Changing a minibinder against a DUF2383 domain-containing protein

The target was a DUF2383 domain-containing protein from Sphingobacteriales.

Target sequence: MKSINVKQITNLHNDALRGLDFYAQELTILQERLEEIAADNTGKEVLEKVEHFQNQFIIHRQQIDDLRHYLHANLKTIEVQITENTGFVTESSLDKNKNLYEQYVTEENIFNEMHHEFNRFAAEWM

Starting binder sequence: MSEREKLRKLAKEAVRELFEAYEKLLRAIYKLARAGAPREEIEELKRRVWEYFREQVKKVKEL

All structures and effects described here were computed by a structure prediction model, not measured, and real binding may differ.

1. The first change was R39P, in the binder's second helix, where Arg39 lay against the target's Asp21 and formed a salt bridge with it. Predicted affinity rose, and this design became the reference, the best so far and the basis for further changes. Pro39 made a backbone hydrogen bond to target Gln25, while binder Lys46 gained contact with that glutamine and binder Arg47 with target Ile29. Proline restricts the backbone, so it may have seated this helix better against the target.

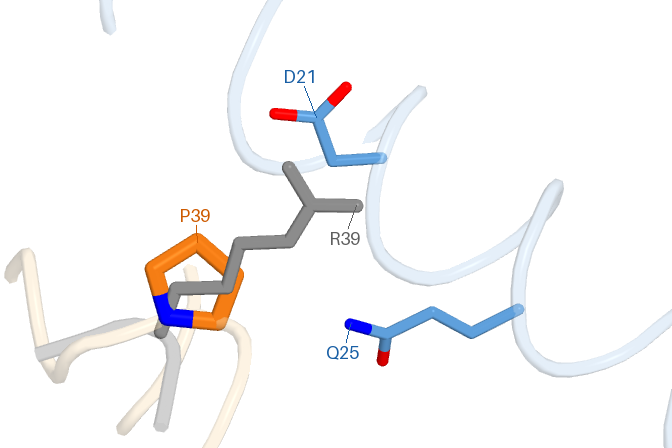
R39P beside target Asp21 and Gln25, with the old side chain in gray, the new one in orange and target residues in blue. Throughout, dashed lines are the polar contacts of just the one model drawn; a bond that most other predictions lack is treated as absent in the text.

2. Y22F removed the hydroxyl from Tyr22, a first-helix residue that touched target Arg33 and hydrogen bonded to it. The variant was a poorer predicted binder and was set aside. Phe22 rested against target Asn119 instead, and binder Phe19, Leu26 and Tyr30 each lost a contact. The hydroxyl probably anchored the ring to a polar partner, which phenylalanine could not do.

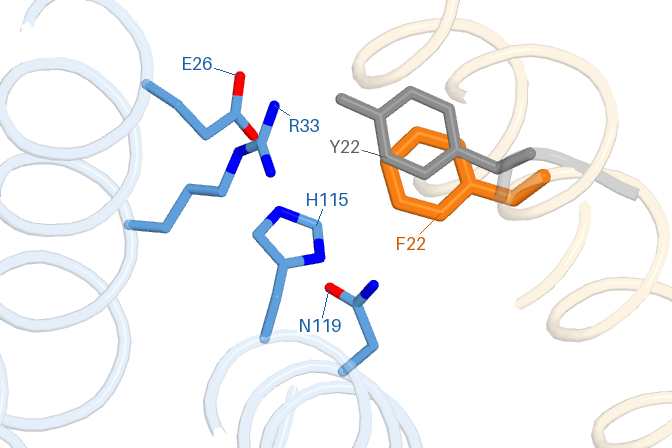
Y22F with target Glu26, Arg33, His115 and Asn119.

3. L26F replaced a first-helix leucine that leaned on target Phe22. This change was expected to enhance affinity, and it joined R39P in the reference. The new ring kept that contact and also reached target Glu26 and His115, although a few contacts elsewhere came and went. The larger aromatic side chain likely filled the space between these target residues more completely.

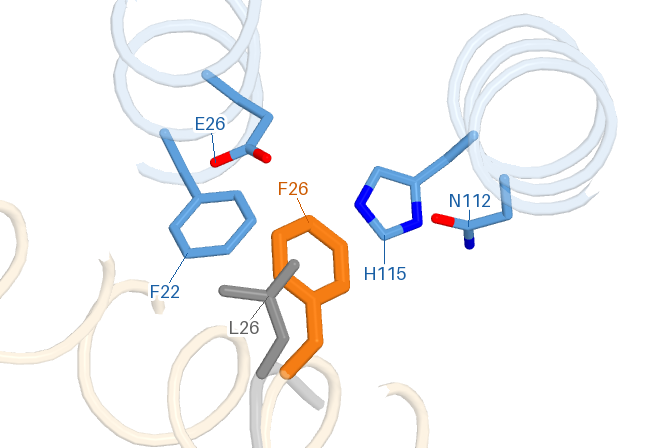
L26F with target Phe22, Glu26, Asn112 and His115.

4. K46Q altered Lys46 in the second helix. This lysine lay across target Phe22, Gln25 and Ile29, hydrogen bonded to Gln25 and the Phe22 backbone, and formed a salt bridge with target Glu26. Predicted affinity fell, so the lysine stayed. Gln46 kept the backbone bond and traded the salt bridge for a hydrogen bond, but lost the Ile29 contact. Neither it nor binder Pro39 now bonded to Gln25, suggesting that glutamine fitted this polar network less well in these surroundings.

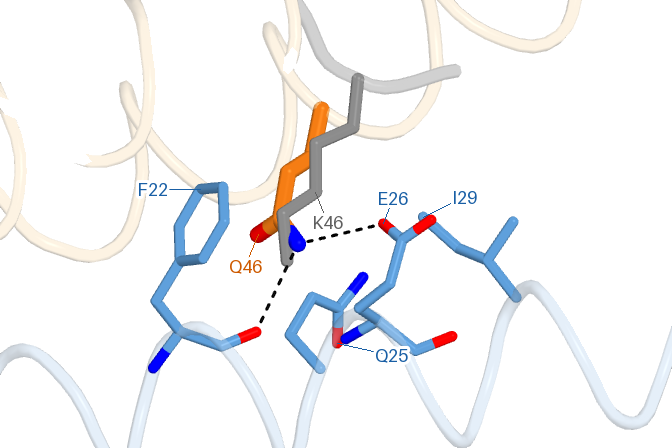
K46Q with target Phe22, Gln25, Glu26 and Ile29.

5. R54K exchanged one positive residue for another in the second helix, where Arg54 formed a salt bridge with target Glu36 and touched target Met126. Predicted affinity was about the same, and the reference was kept. Lys54 made both interactions, so either side chain appeared able to supply the charge and reach used here.

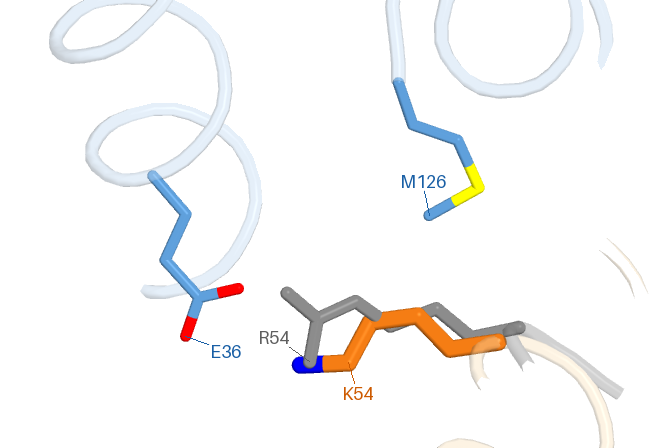
R54K with target Glu36 and Met126.

6. This step combined R27K/I29R/R54I. In the first helix, Arg27 only grazed target Asn112 and Ile29 only grazed target Phe22, whereas binder Arg54 engaged target Glu36 and Met126. The result was expected to be a much weaker binder and was discarded. Lys27 had no lasting contact, Arg29 lay against target Phe22, and Ile54 lost the salt bridge and scarcely reached Met126. Binder Arg34, Pro39 and Lys46 also each lost a hydrogen bond. Either the missing charge pair or a new charge in a largely nonpolar patch could have hurt, but the changes were not tested separately.

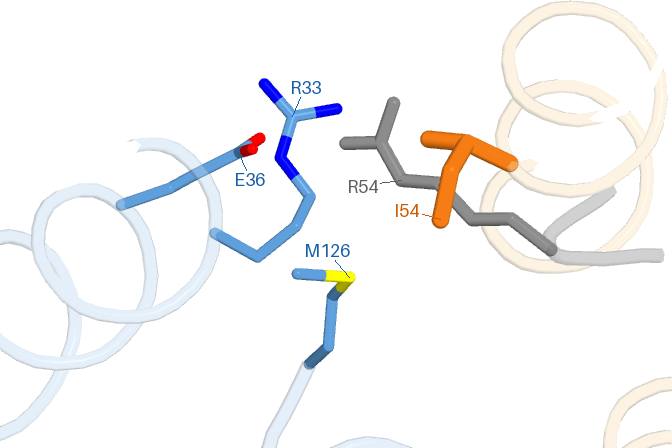
R54I with target Arg33, Glu36 and Met126.

7. Y30G removed a first-helix side chain that touched target Phe22, Tyr23 and Glu108 and hydrogen bonded to target Tyr104 and Glu108. Predicted affinity hardly moved, and Tyr30 remained in the reference. Gly30 made only a glancing contact with Phe22, while binder Phe26 picked up target Tyr23. That may have offered some compensation, but the contacts did not really explain why so large a deletion was tolerated.

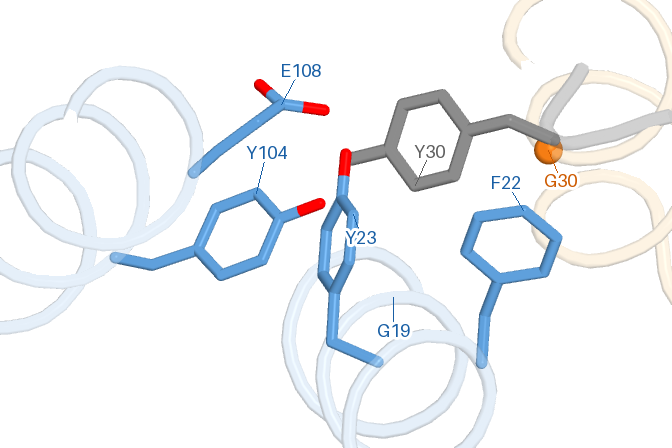
Y30G with target Gly19, Phe22, Tyr23, Tyr104 and Glu108.

8. K46R put arginine in place of the lysine that engaged target Phe22, Gln25, Glu26 and Ile29. The change was expected to reduce affinity and was not carried forward. Arg46 reproduced all of the lysine's interactions, including the salt bridge, but binder Pro39 and Glu43 lost contacts with target Gln25. Positive charge alone was apparently not enough, and the bulkier end of arginine may have disturbed the fit nearby.

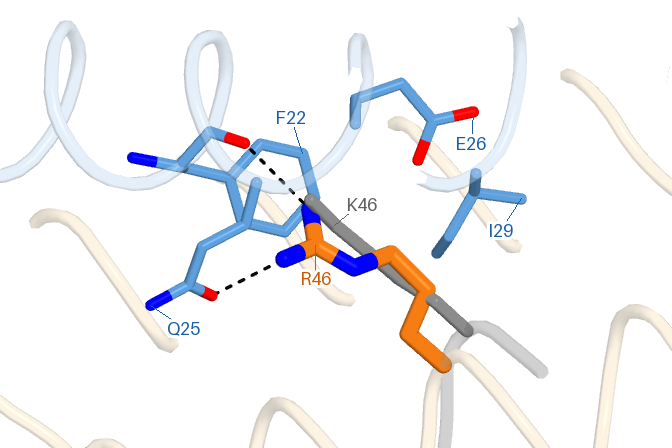
K46R with target Phe22, Gln25, Glu26 and Ile29.

9. K46F placed an aromatic ring at the same position, where lysine bonded to target Gln25, Glu26 and the backbone of Phe22. Predicted affinity decreased sharply, leaving the reference as it was. Phe46 touched target Phe22, Glu26 and Ile29 but formed no hydrogen bond or salt bridge. A nonpolar ring probably covered polar groups without replacing their bonding partner, which is generally costly.

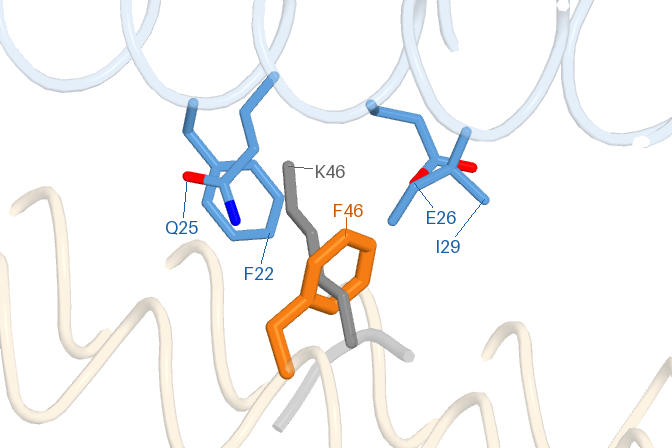
K46F with target Phe22, Gln25, Glu26 and Ile29.

10. R47I changed the next residue of the second helix, Arg47, which rested on target Ile29 and formed a salt bridge with target Glu32. This design was expected to be a weaker binder and was dropped. Ile47 had no consistent contact with the target, and binder Pro39 lost its bond to target Gln25. Isoleucine likely lacked both the length and the charge to work from this position.

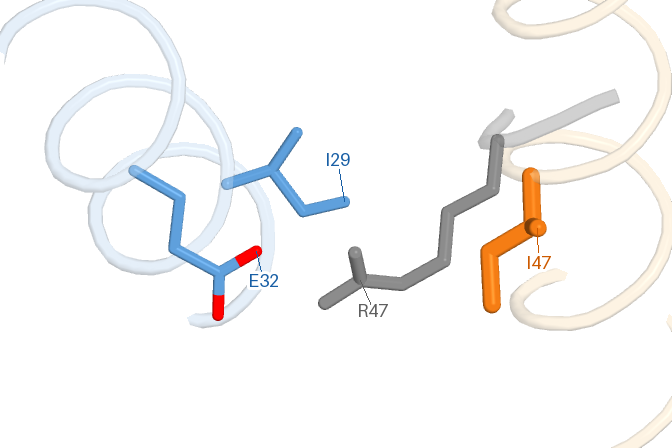
R47I with target Ile29 and Glu32.

11. F26I substituted a branched aliphatic side chain for the binder ring that met target Phe22, Glu26 and His115. Predicted affinity decreased, and Phe26 was retained. Ile26 still touched Phe22 and His115 but no longer reached Glu26. Since leucine had also done less well than phenylalanine, the site seemed to reward the size and flat shape of the ring beyond simple hydrophobicity.

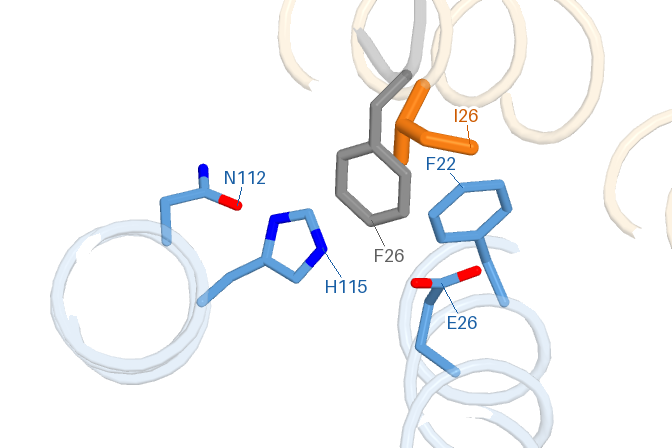
F26I with target Phe22, Glu26, Asn112 and His115.

12. R34N shortened Arg34, near the end of the first helix. The arginine formed salt bridges with target Asp15 and Glu108, along with hydrogen bonds to target Asp15, Arg18, Tyr101 and Tyr104. The variant was an about equally good predicted binder and did not replace the reference. Asn34 kept only the backbone hydrogen bond to Arg18. The contacts did not account for this tolerance, though polar interactions can add little when water competes for the same groups.

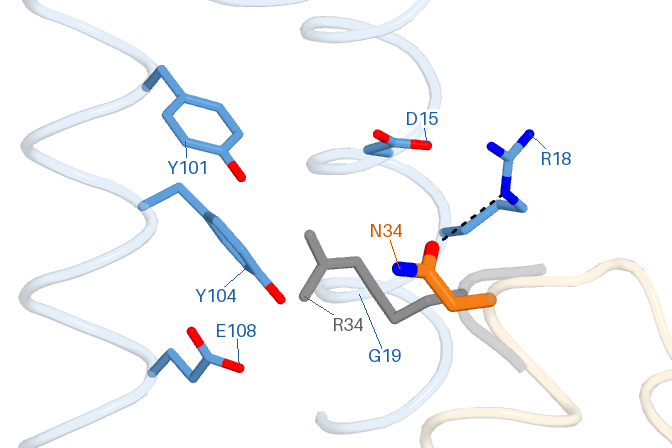
R34N with target Asp15, Arg18, Tyr101, Tyr104 and Glu108.

13. W50T replaced the second-helix tryptophan that lay against target Arg33 and Met126. Predicted affinity fell steeply, and the change was rejected. Thr50 only brushed target Ile29 and Arg33, while binder Tyr22 moved its hydrogen bond from target Arg33 to target Glu26. Threonine seemed to give up the contacts of the large ring without establishing a close fit of its own.

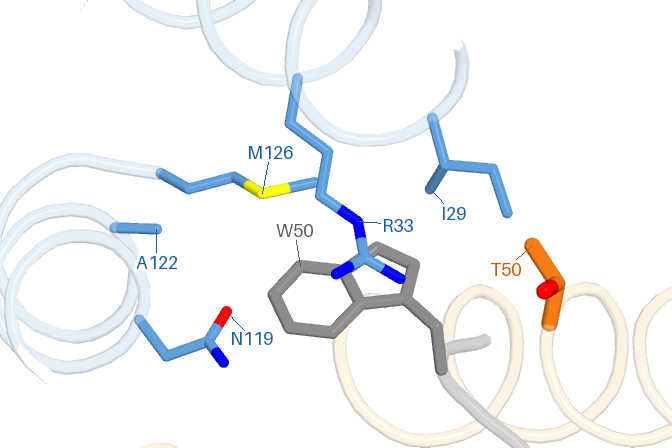
W50T with target Ile29, Arg33, Asn119, Ala122 and Met126.

14. R47L put leucine in place of the arginine that touched target Ile29 and paired with target Glu32. It gave a poorer predicted binder, so Arg47 stayed. Like isoleucine, leucine found no stable partner on the target. Two differently branched nonpolar residues had now behaved alike, supporting the inference that this position favored a long, positively charged side chain.

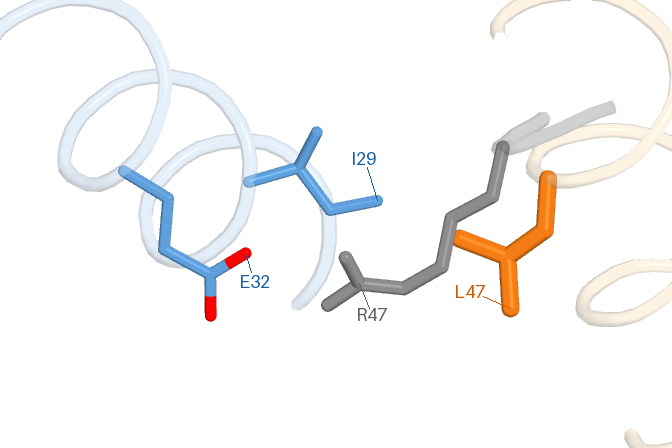
R47L with target Ile29 and Glu32.

15. P39R/K46Q/W50A changed three second-helix residues together. Pro39 had a backbone bond to target Gln25, Lys46 engaged target Phe22, Gln25, Glu26 and Ile29, and Trp50 lay against target Arg33 and Met126. Predicted affinity increased, and this design became the reference, keeping L26F while reversing R39P. Arg39 recovered its salt bridge with target Asp21, and Gln46 hydrogen bonded to target Gln25, Glu26 and the Phe22 backbone. Ala50 touched target Ile29 and made a backbone hydrogen bond to target Arg33, while binder Tyr22 switched its bond to target Glu26. Alanine is smaller than threonine and more favorable in a helix, so it may have allowed a closer approach that suited glutamine. No single change could be credited, however, and K46Q alone had been unfavorable, which suggested that its effect depended on its neighbors.

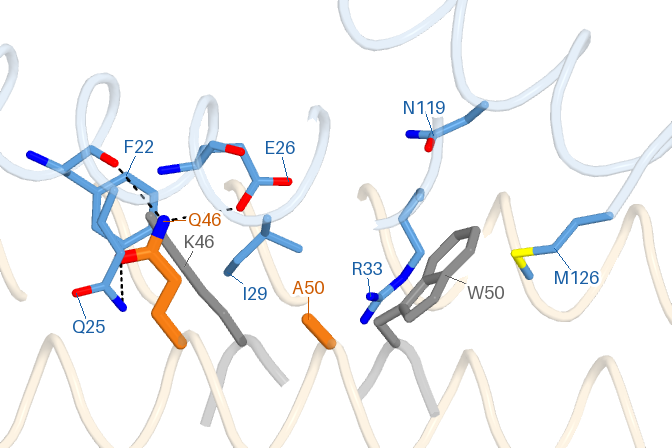
K46Q/W50A with target Phe22, Gln25, Glu26, Ile29, Arg33 and Met126.

16. E43R reversed the charge of Glu43, a second-helix residue that touched target Gln25 and made a backbone hydrogen bond to it. The change was expected to leave affinity roughly unchanged and was not adopted. Arg43 kept both interactions and added another hydrogen bond to Gln25, while binder Arg54 and Lys61 each lost a contact. With a neutral partner and a bond involving the backbone, the sign of the charge probably mattered little.

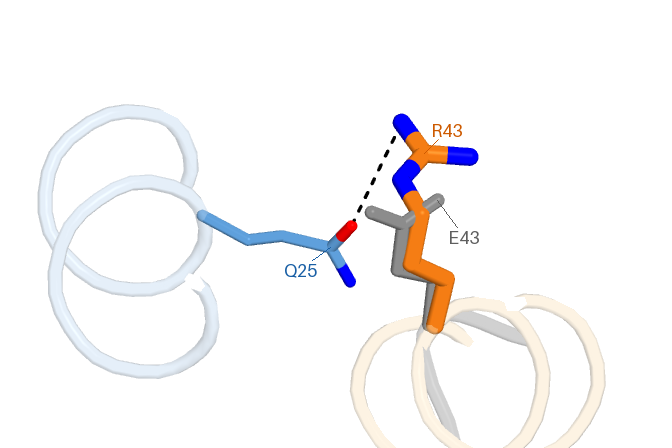
E43R with target Gln25.

17. Q46F replaced the glutamine that lay against target Phe22 and Gln25 and hydrogen bonded to both and to target Glu26. The design was expected to be a weaker binder, and Gln46 was kept. Phe46 touched target Phe22 and Ile29 without any hydrogen bonds, and binder Ile42 and Arg47 lost their respective contacts with those two residues. As with K46F, nonpolar contact seemed a poor substitute for bonding to the target's polar groups.

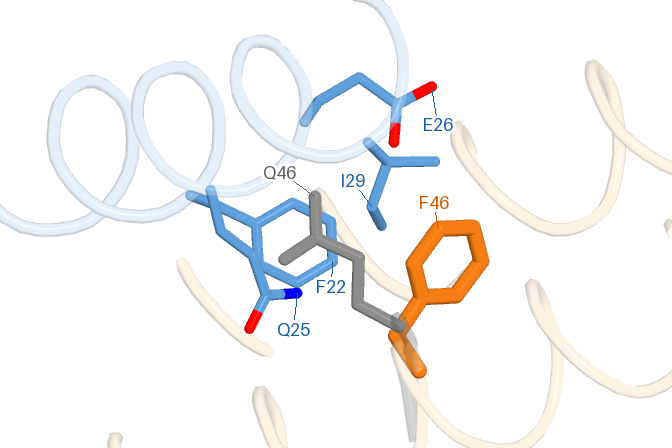
Q46F with target Phe22, Gln25, Glu26 and Ile29.

The best design overall came from step 15 and differed from the start by L26F/K46Q/W50A. It was a far better predicted binder than the starting design, and its interface was modelled with confidence.

Final binder sequence: MSEREKLRKLAKEAVRELFEAYEKLFRAIYKLARAGAPREEIEELQRRVAEYFREQVKKVKEL

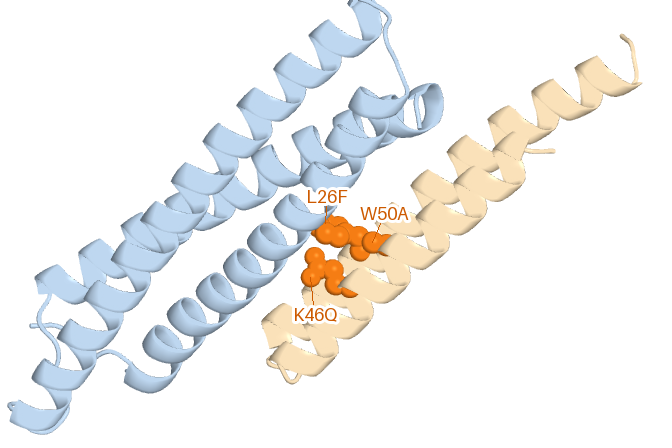
The whole final complex, with the target in pale blue, the binder in pale orange and the side chains of L26F/K46Q/W50A as orange spheres.

On the binder's first helix, the predictions favored phenylalanine over leucine or isoleucine at position 26, where the ring met target Phe22, Tyr23, Glu26 and His115. They also favored tyrosine, with its hydrogen-bonding hydroxyl, at position 22. Binder Val15, Phe19 and Glu23 contacted the target between His116 and Ala123, but their importance was not tested. Binder Tyr30 and Arg34 looked well connected, yet each could be replaced with little predicted effect.

On the second helix, the predictions favored a hydrogen-bond donor of the right size at position 46, facing target Gln25, Glu26 and the Phe22 backbone. Lysine did best alongside Pro39 and Trp50, and glutamine together with Arg39 and Ala50 did better still. Arginine was preferred at position 47, opposite target Glu32. Arginine or lysine served at 54, opposite target Glu36, and position 43 accepted either charge. The choices to avoid, according to the predictions, were phenylalanine or arginine at 46, leucine or isoleucine at 47, threonine at 50 and the combination R27K/I29R/R54I. Positions 39, 46 and 50 appeared best chosen as a set.